Side-chain replacements in a minibinder against a DUF177 protein

A methionine sat on a target loop next to an arginine, just beyond a helix bearing two adjacent leucines, in a site otherwise rich in acidic residues. The target was a DUF177 domain-containing protein from an Acholeplasmataceae bacterium, and the design was a 93-residue minibinder. All structures and binding effects here were computed rather than measured.

Target sequence: MKWSLQQLHKHNGKPFSFSGTFNFEKEIENISDILGISEVEVEGIGRNVFEDDFKFDLHIRATLTLEDARTLEPVLYPLDLEVSEVFSTNPDNADAYFVEKNTIDLRPLVWECILLEKPMRIVKEEVTDN

Starting binder: QSLSAAEAEAEREIADILLDAMKRRLNRLRRDRARRASSPEEERRAEQAYRRRLDSYYERRARIERTDFGDRDEADRALFMLQDFLRFLERQQ

Co-folded model of the target and the binder:
């Protein structure tokens, strides 16, 4: 799920749909509380909304295997996310993802969404601040 | 508890990702509040709130810079702090 701006503009402003999967097994290798991740299924619609601004609406599904903070046992944590984000070539659009090298790649965005949704391994501040 | 060098680097990378998300969220909130302001007084209050939240962002960024990501408890507290602030910003929509 990676396009050049030229490829995206060929849709002439009409919405286009896409689907695919990402494998993030390498990304979790060194994250100690993530024991596993399924293939990450992505379905989405993209469209040009203004000049070189592109809006993406994504449906992201995956399952994490997390380490339970108390028992240390594996726990399945399903993810089912609806995400809407804009990519822009305009650096003044500070709340959009910046387009580098005239290419939009959804992989970093999808990884960020997973990390933001994952519960952090919680230790009470009284216990951890001692 | 200690993290390996590779684990510490991965946790630092997560912290950087969360910090970037905070900055985007702050910028969205500033823009949305500015659009909704209907008086100079509302504009001043919105800008003051943004400035306080931006100060909080820089404080957290500085704390990440001095966090020992080789120490698992310290790294966990740092990431929890970042996620907690992101959840706070999401509620401000």
């Amino acid at each position: 799920m990676k396009w050049s701006l030229q490829q995206l503009h060929k849709h002439n402003g009409k919405p286009f749909s896409f689907s695919g999967t990402f494998n993030f097994e390498k990304e979790i290798e060194n994250i100690s509380d993530i024991l596993g991740i399924s293939e990450v299924e992505v379905e989405g619609i993209g469209r040009n909304v203004f000049e070189d601004d592109f809006k993406f609406d994504l449906h992201i599904r995956a399952t994490l295997t997390l380490e339970d903070a108390r028992t240390l046992e594996p726990v399945l944590y399903p993810l089912d996310l609806e995400v809407s984000e804009v990519f822009s070539t305009n650096p003044d659009n500070a709340d959009a993802y910046f387009v580098e090298k005239n290419t939009i790649d959804l992989r970093p965005l999808v990884w960020e969404c997973i990390l933001l949704e994952k519960p952090m391994r919680i230790v009470k501040e009284e216990v951890t601040d001692n | 508890q200690s993290l390996s060098a590779a684990e510490a680097e991965a946790e630092r990378e997560i912290a950087d990702i969360l910090l970037d998300a905070m900055k985007r969220r702050l910028n969205r909130l500033r823009r949305d509040r500015a659009r909704r302001a209907s008086s100079p007084e509302e504009e001043r209050r919105a800008e003051q709130a943004y400035r306080r939240r931006l100060d909080s962002y820089y404080e957290r960024r500085a704390r990440i810079e001095r966090t020992d990501f080789g120490d698992r408890d310290e790294a966990d507290r740092a990431l929890f702090m970042l996620q907690d602030f992101l959840r706070f910003l999401e509620r401000q929509q």

In the starting model, binder helix 1 ran from target N30, past L115 and L116, to D95, while helix 3 lay against target M120 and R121. Each variant was made from the parent, meaning the best design up to that point, and every replacement was in the binder.

1. As a variant of the parent, E7F+A10G+R31M was a far weaker predicted binder. F7 spread over target N30, I31 and S32, but G10 only grazed N30, and binder A6 lost its contact there. M31 gave up the arginine's salt bridge to target D95 and hydrogen bond to N93. These losses, or glycine's poor fit to a helix, may have contributed.

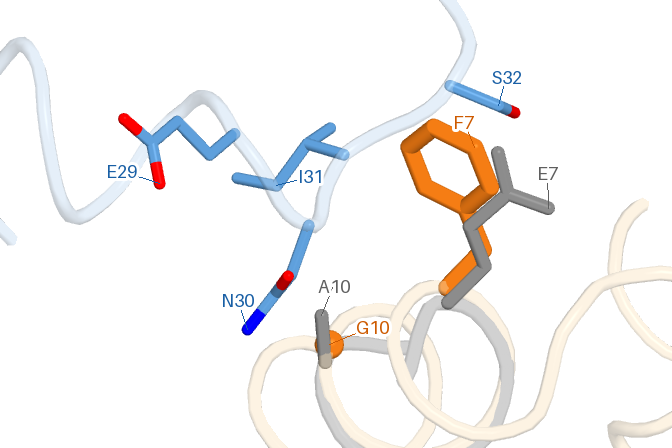
E7F and A10G near target N30, I31 and S32, with old side chains gray, new ones orange and target residues blue. These views use one predicted model apiece and draw its polar contacts as dashes; the description keeps to bonds found in a majority of the models.

2. For the A10L variant, the computed strength of binding shrank sharply. A10 had rested against target N30, whereas the leucine variant could not be placed reliably on the target. This part of helix 1 probably lay too close to the target loop for a larger side chain.

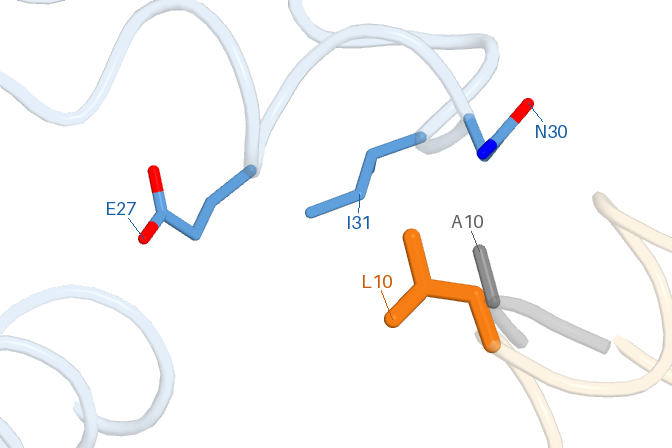
A10L with target E27, N30 and I31.

3. The A6N+E7Y+R77K variant lost much of its predicted affinity. Y7 still leaned on target N30, but N6 hardly reached it, unlike the alanine. On helix 3, K77 gained contact with target V123 and a salt bridge to E125, which suggested that the damage arose near N30.

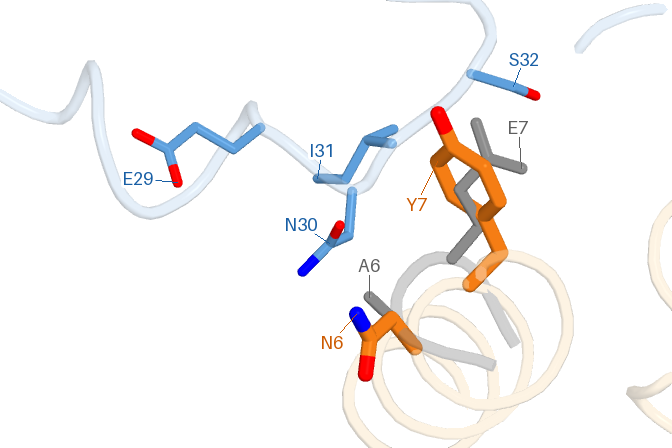
E7Y and A6N beside target E29, N30, I31 and S32.

4. E7Q+N27H+R87K, compared with the parent, was predicted to enhance affinity. Q7 kept the contact with target N30 while removing a negative charge near an acidic loop. H27 lay against target A94 and D95 as the asparagine had, but its hydrogen bond went to D95 instead of the A94 backbone. Neither residue at 87 made lasting contact. No single replacement could be credited, and all three were carried forward.

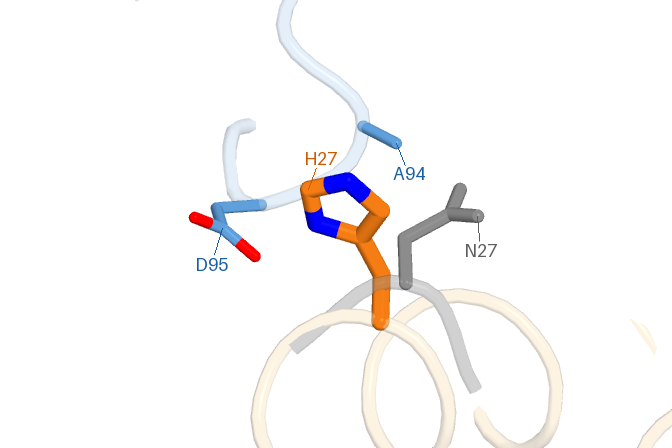
N27H beside target A94 and D95.

5. Within the binder, the Q7L+D16E+H27N change greatly decreased modelled affinity. Q7 had touched target N30, H27 had bonded to target D95, and D16 had no regular partner. The variant gave no dependable complex, so contacts could not show which replacement mattered.

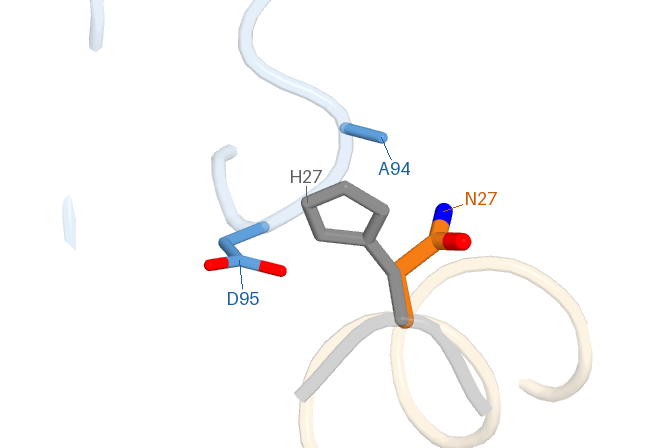
H27N beside target A94 and D95.

6. The R28Q variant was predicted to be about as effective a binder as the parent. The arginine's salt bridge to target E85 became a hydrogen bond, and bonding to the target D95 backbone survived. A neutral polar side chain apparently sufficed here, though the parent retained R28.

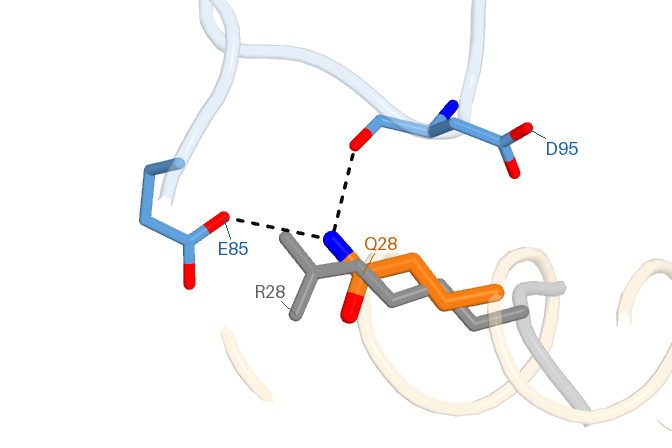
R28Q with target E85 and D95.

7. For the L3Q variant, the predicted strength of binding persisted. Leucine and glutamine alike only brushed target S32 from a binder loop, so this position seemed to contribute little. The parent was unchanged.

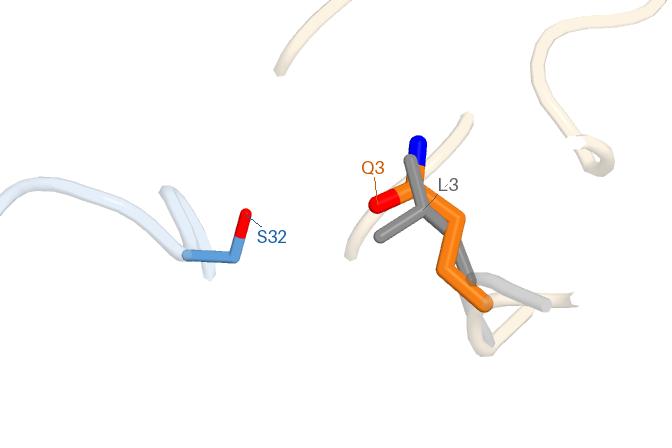
L3Q near target S32.

8. The R72Y variant lost computed affinity. On helix 3, R72 had formed a salt bridge with target E67 while lying near the positive R121. Tyrosine packed against R121 without that repulsion, and binder F80 gained contact with target M120, but the lost bridge apparently mattered more.

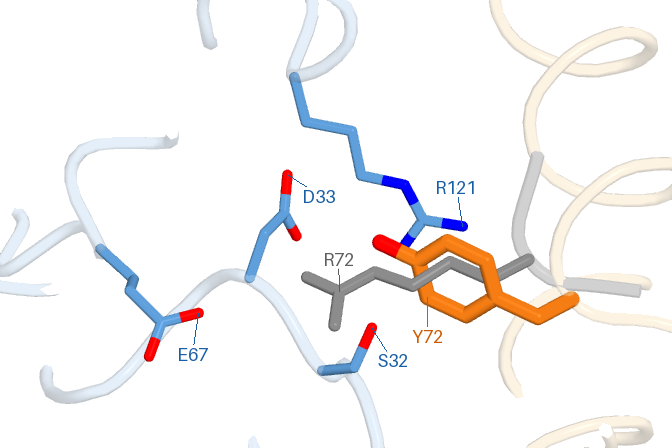
R72Y among target S32, D33, E67 and R121.

9. R24E was predicted to reduce affinity severely relative to the parent. From helix 1, R24 had paired with target E112, and had both touched and hydrogen-bonded to Y97. No credible binding arrangement emerged with glutamate, plausibly because it set a negative charge against an acidic patch.

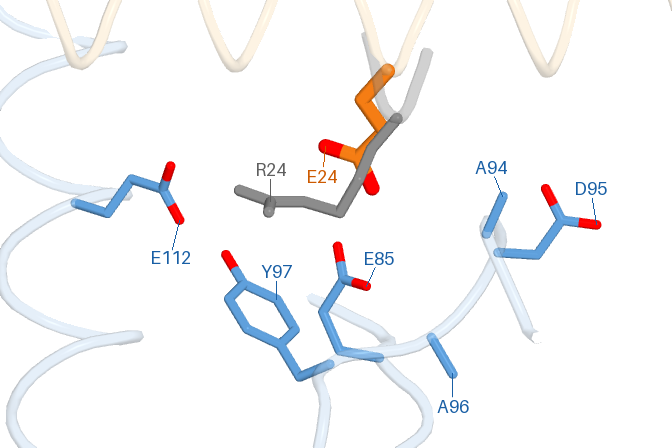
R24E with target E85, D95, Y97 and E112.

10. The A6G+R24S+Q83A change greatly decreased the binder's expected affinity. It removed the A6 methyl next to target N30, the arginine that reached target Y97 and E112, and the Q83 amide that bonded to the target backbone at K118 and M120. The complex could not be modelled reliably. Losing R24 was a plausible cause, but was not isolated.

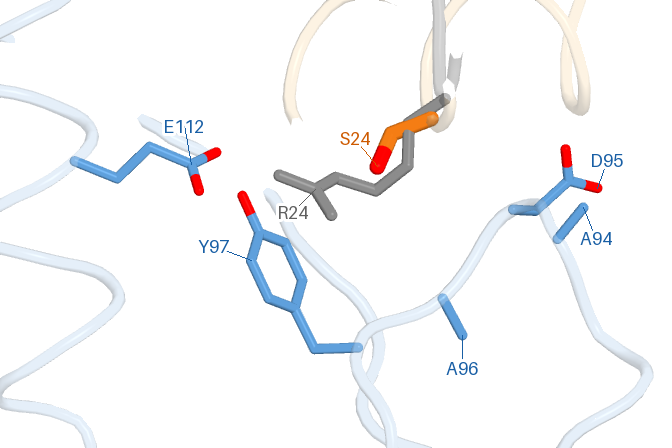
R24S, laid onto the parent's pose, near target D95, Y97 and E112.

11. As a variant of the parent, Q7M was a weaker predicted binder. Both side chains lay against target N30, so the contacts did not explain the drop. A preference for a polar residue beside this polar loop would fit, as the variants containing F7, Y7 and L7 had also fared poorly.

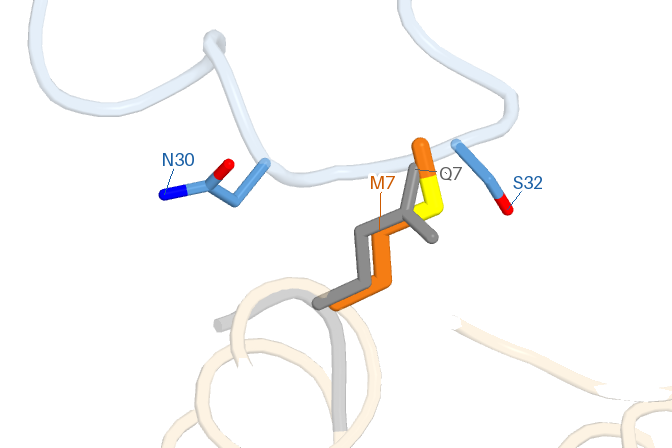
Q7M beside target N30 and S32.

12. For the L18F variant, the modelled strength of binding grew. On helix 1, leucine had touched only target L116, whereas phenylalanine also reached M120. Binder I17 shifted from target L115 to L116, and binder F80 gained contact with M120. The larger ring probably covered this hydrophobic patch more fully, and F18 entered the parent.

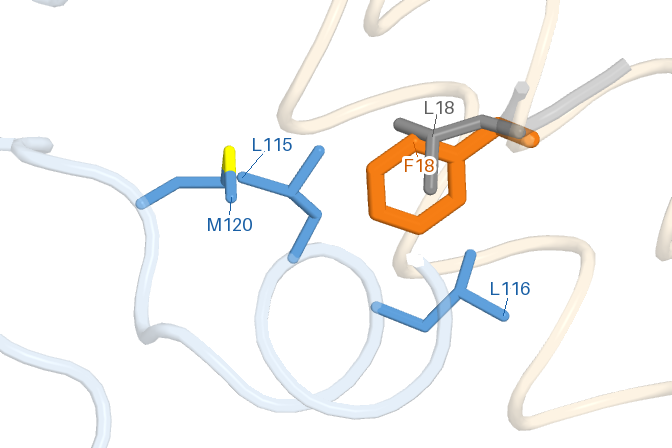
L18F with target L115, L116 and M120.

13. The M81Q variant roughly kept its predicted affinity. Neither side chain engaged the target steadily from this helix 3 position. A salt bridge appeared between binder R77 and target E126 without evident benefit, and the parent retained M81.

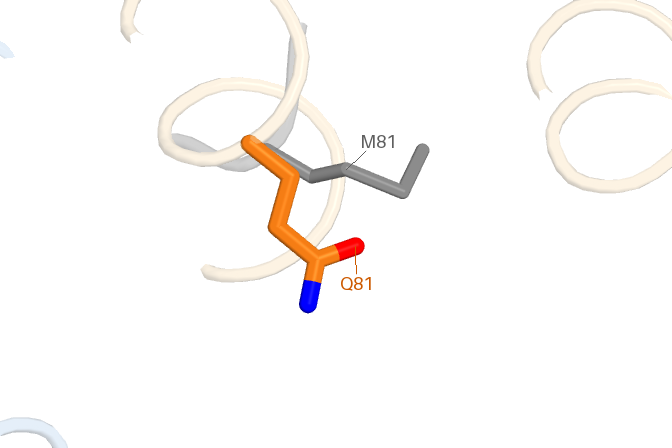
M81Q, with no target residue close enough to be drawn.

14. R72G+L79D+K87E was predicted to reduce affinity steeply. G72 lost the salt bridge to target E67 and the packing against R121. D79 still met target M120, but put a carboxylate where leucine had offered a nonpolar surface, while position 87 remained unengaged. Binder F80 also left target I122, and Q83 lost its bond to the target L116 backbone. Either G72 or D79 could have done much of the harm.

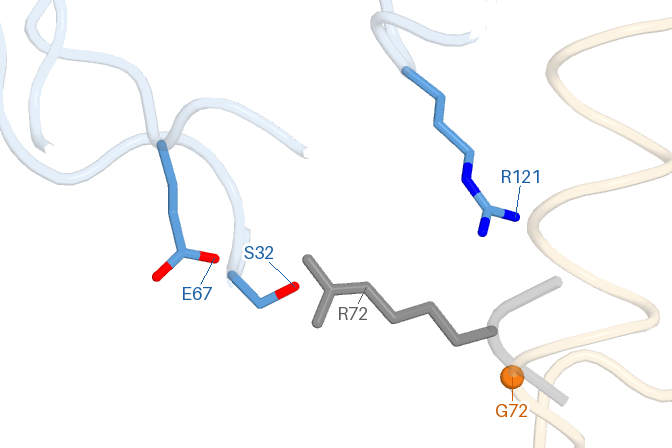
R72G with target S32, E67 and R121.

15. Within the binder, the I17V+F80K+K87Y change did not appreciably alter computed affinity. V17 preserved the isoleucine's contacts with target E112 and L116. K80 only skimmed target M120, where phenylalanine had covered M120 and I122, and Y87 found no stable partner. The F80 packing thus seemed dispensable, unless another replacement compensated. None was adopted.

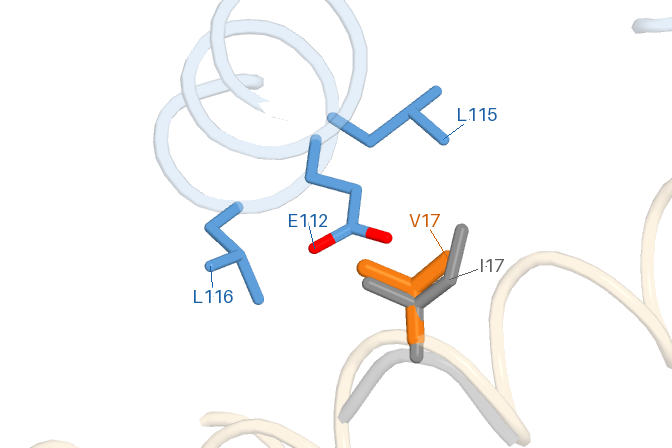
I17V with target E112, L115 and L116.

16. The L86A variant was a stronger predicted binder than the parent. Both residues scarcely reached target L116 from helix 3, so their own contacts did not explain the gain. Elsewhere, binder F18 gained target L115, Q83 bonded to the L115 backbone, and binder R24 reached target A96. Binder I17 and A21 left target L116, and R28 stopped packing against target D95. The smaller side chain may have let the helices settle differently, and A86 was carried forward.

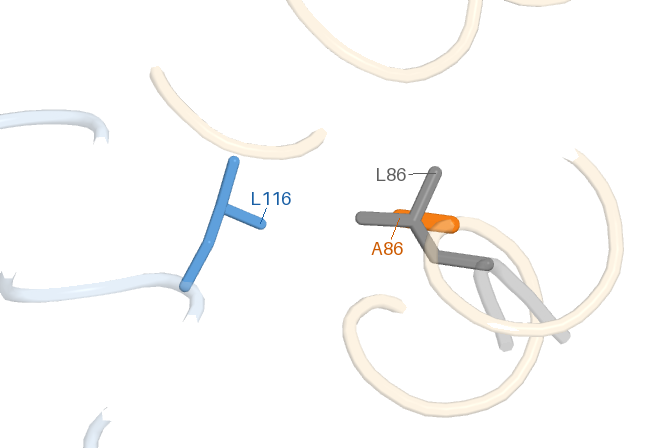
L86A near target L116.

17. For the D76A variant, the predicted strength of binding shrank. On helix 3, D76 had lain against target R121 and formed a salt bridge with it. Alanine only grazed R121 and V123, and binder R72 also lost its packing on R121. The aspartate probably helped the two arginines tolerate each other.

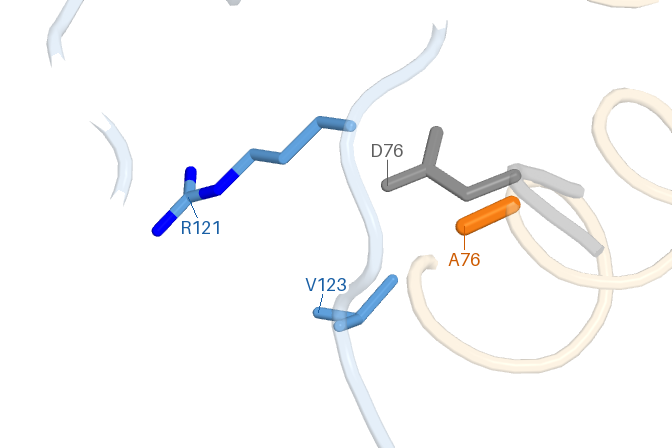
D76A with target R121 and V123.

18. The I17F+R72Y+K87L variant lost a great deal of predicted affinity. In the parent, I17 touched target E112, R72 bonded to target S32 and lay against R121, and K87 just reached target L116. No trustworthy complex was obtained. R72Y alone had cost less in an earlier parent, so crowding by F17 may have added to the loss.

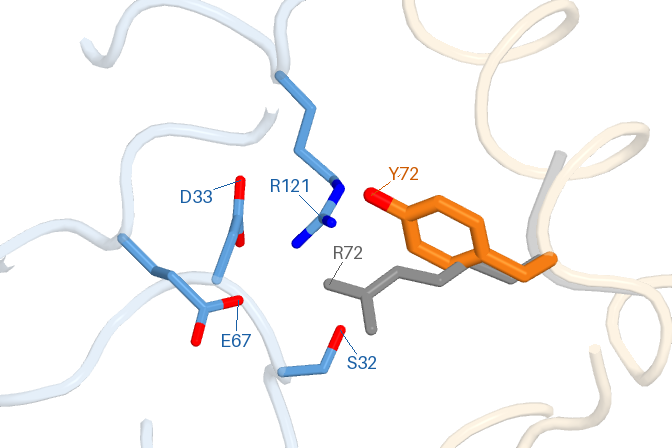
R72Y, laid onto the parent's pose, among target S32, D33, E67 and R121.

The best design overall was variant 16, carrying E7Q+L18F+N27H+L86A+R87K relative to the start. It was predicted to bind far better than the starting design, and its interface was modelled with confidence.

Final binder: QSLSAAQAEAEREIADIFLDAMKRRLHRLRRDRARRASSPEEERRAEQAYRRRLDSYYERRARIERTDFGDRDEADRALFMLQDFAKFLERQQ

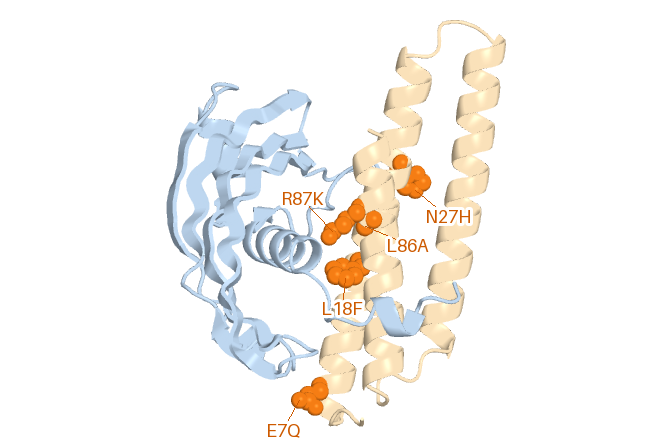
The final complex, with the target pale blue, the binder pale orange and side chains that differ from the start as orange spheres.

At the centre of the site, the predictions favored nonpolar cover for target L115, L116 and M120, with phenylalanine preferred to leucine at binder position 18 and alanine to leucine at 86. Binder I14 and L79 added packing, and Q83 bonded to the target backbone, though none of these three was tested alone. Around that centre, the predictions favored complementary charges: binder R24 facing target E112, and binder D76 facing target R121. Arginine did better than tyrosine at 72, while either arginine or glutamine served at 28. Binder H27 and R31 lined target D95, and beside target N30 the favored binder residues were a small A10 and a polar Q7.

The predictions argued against bulk at binder position 10, an acid at 24, a hydrophobic residue at 7 and removal of the acid at 76. A charge at 79 and glycines in the helices were suspect, but appeared only in combinations. Positions 3 and 81, with little or no target contact, accepted glutamine without a predicted cost.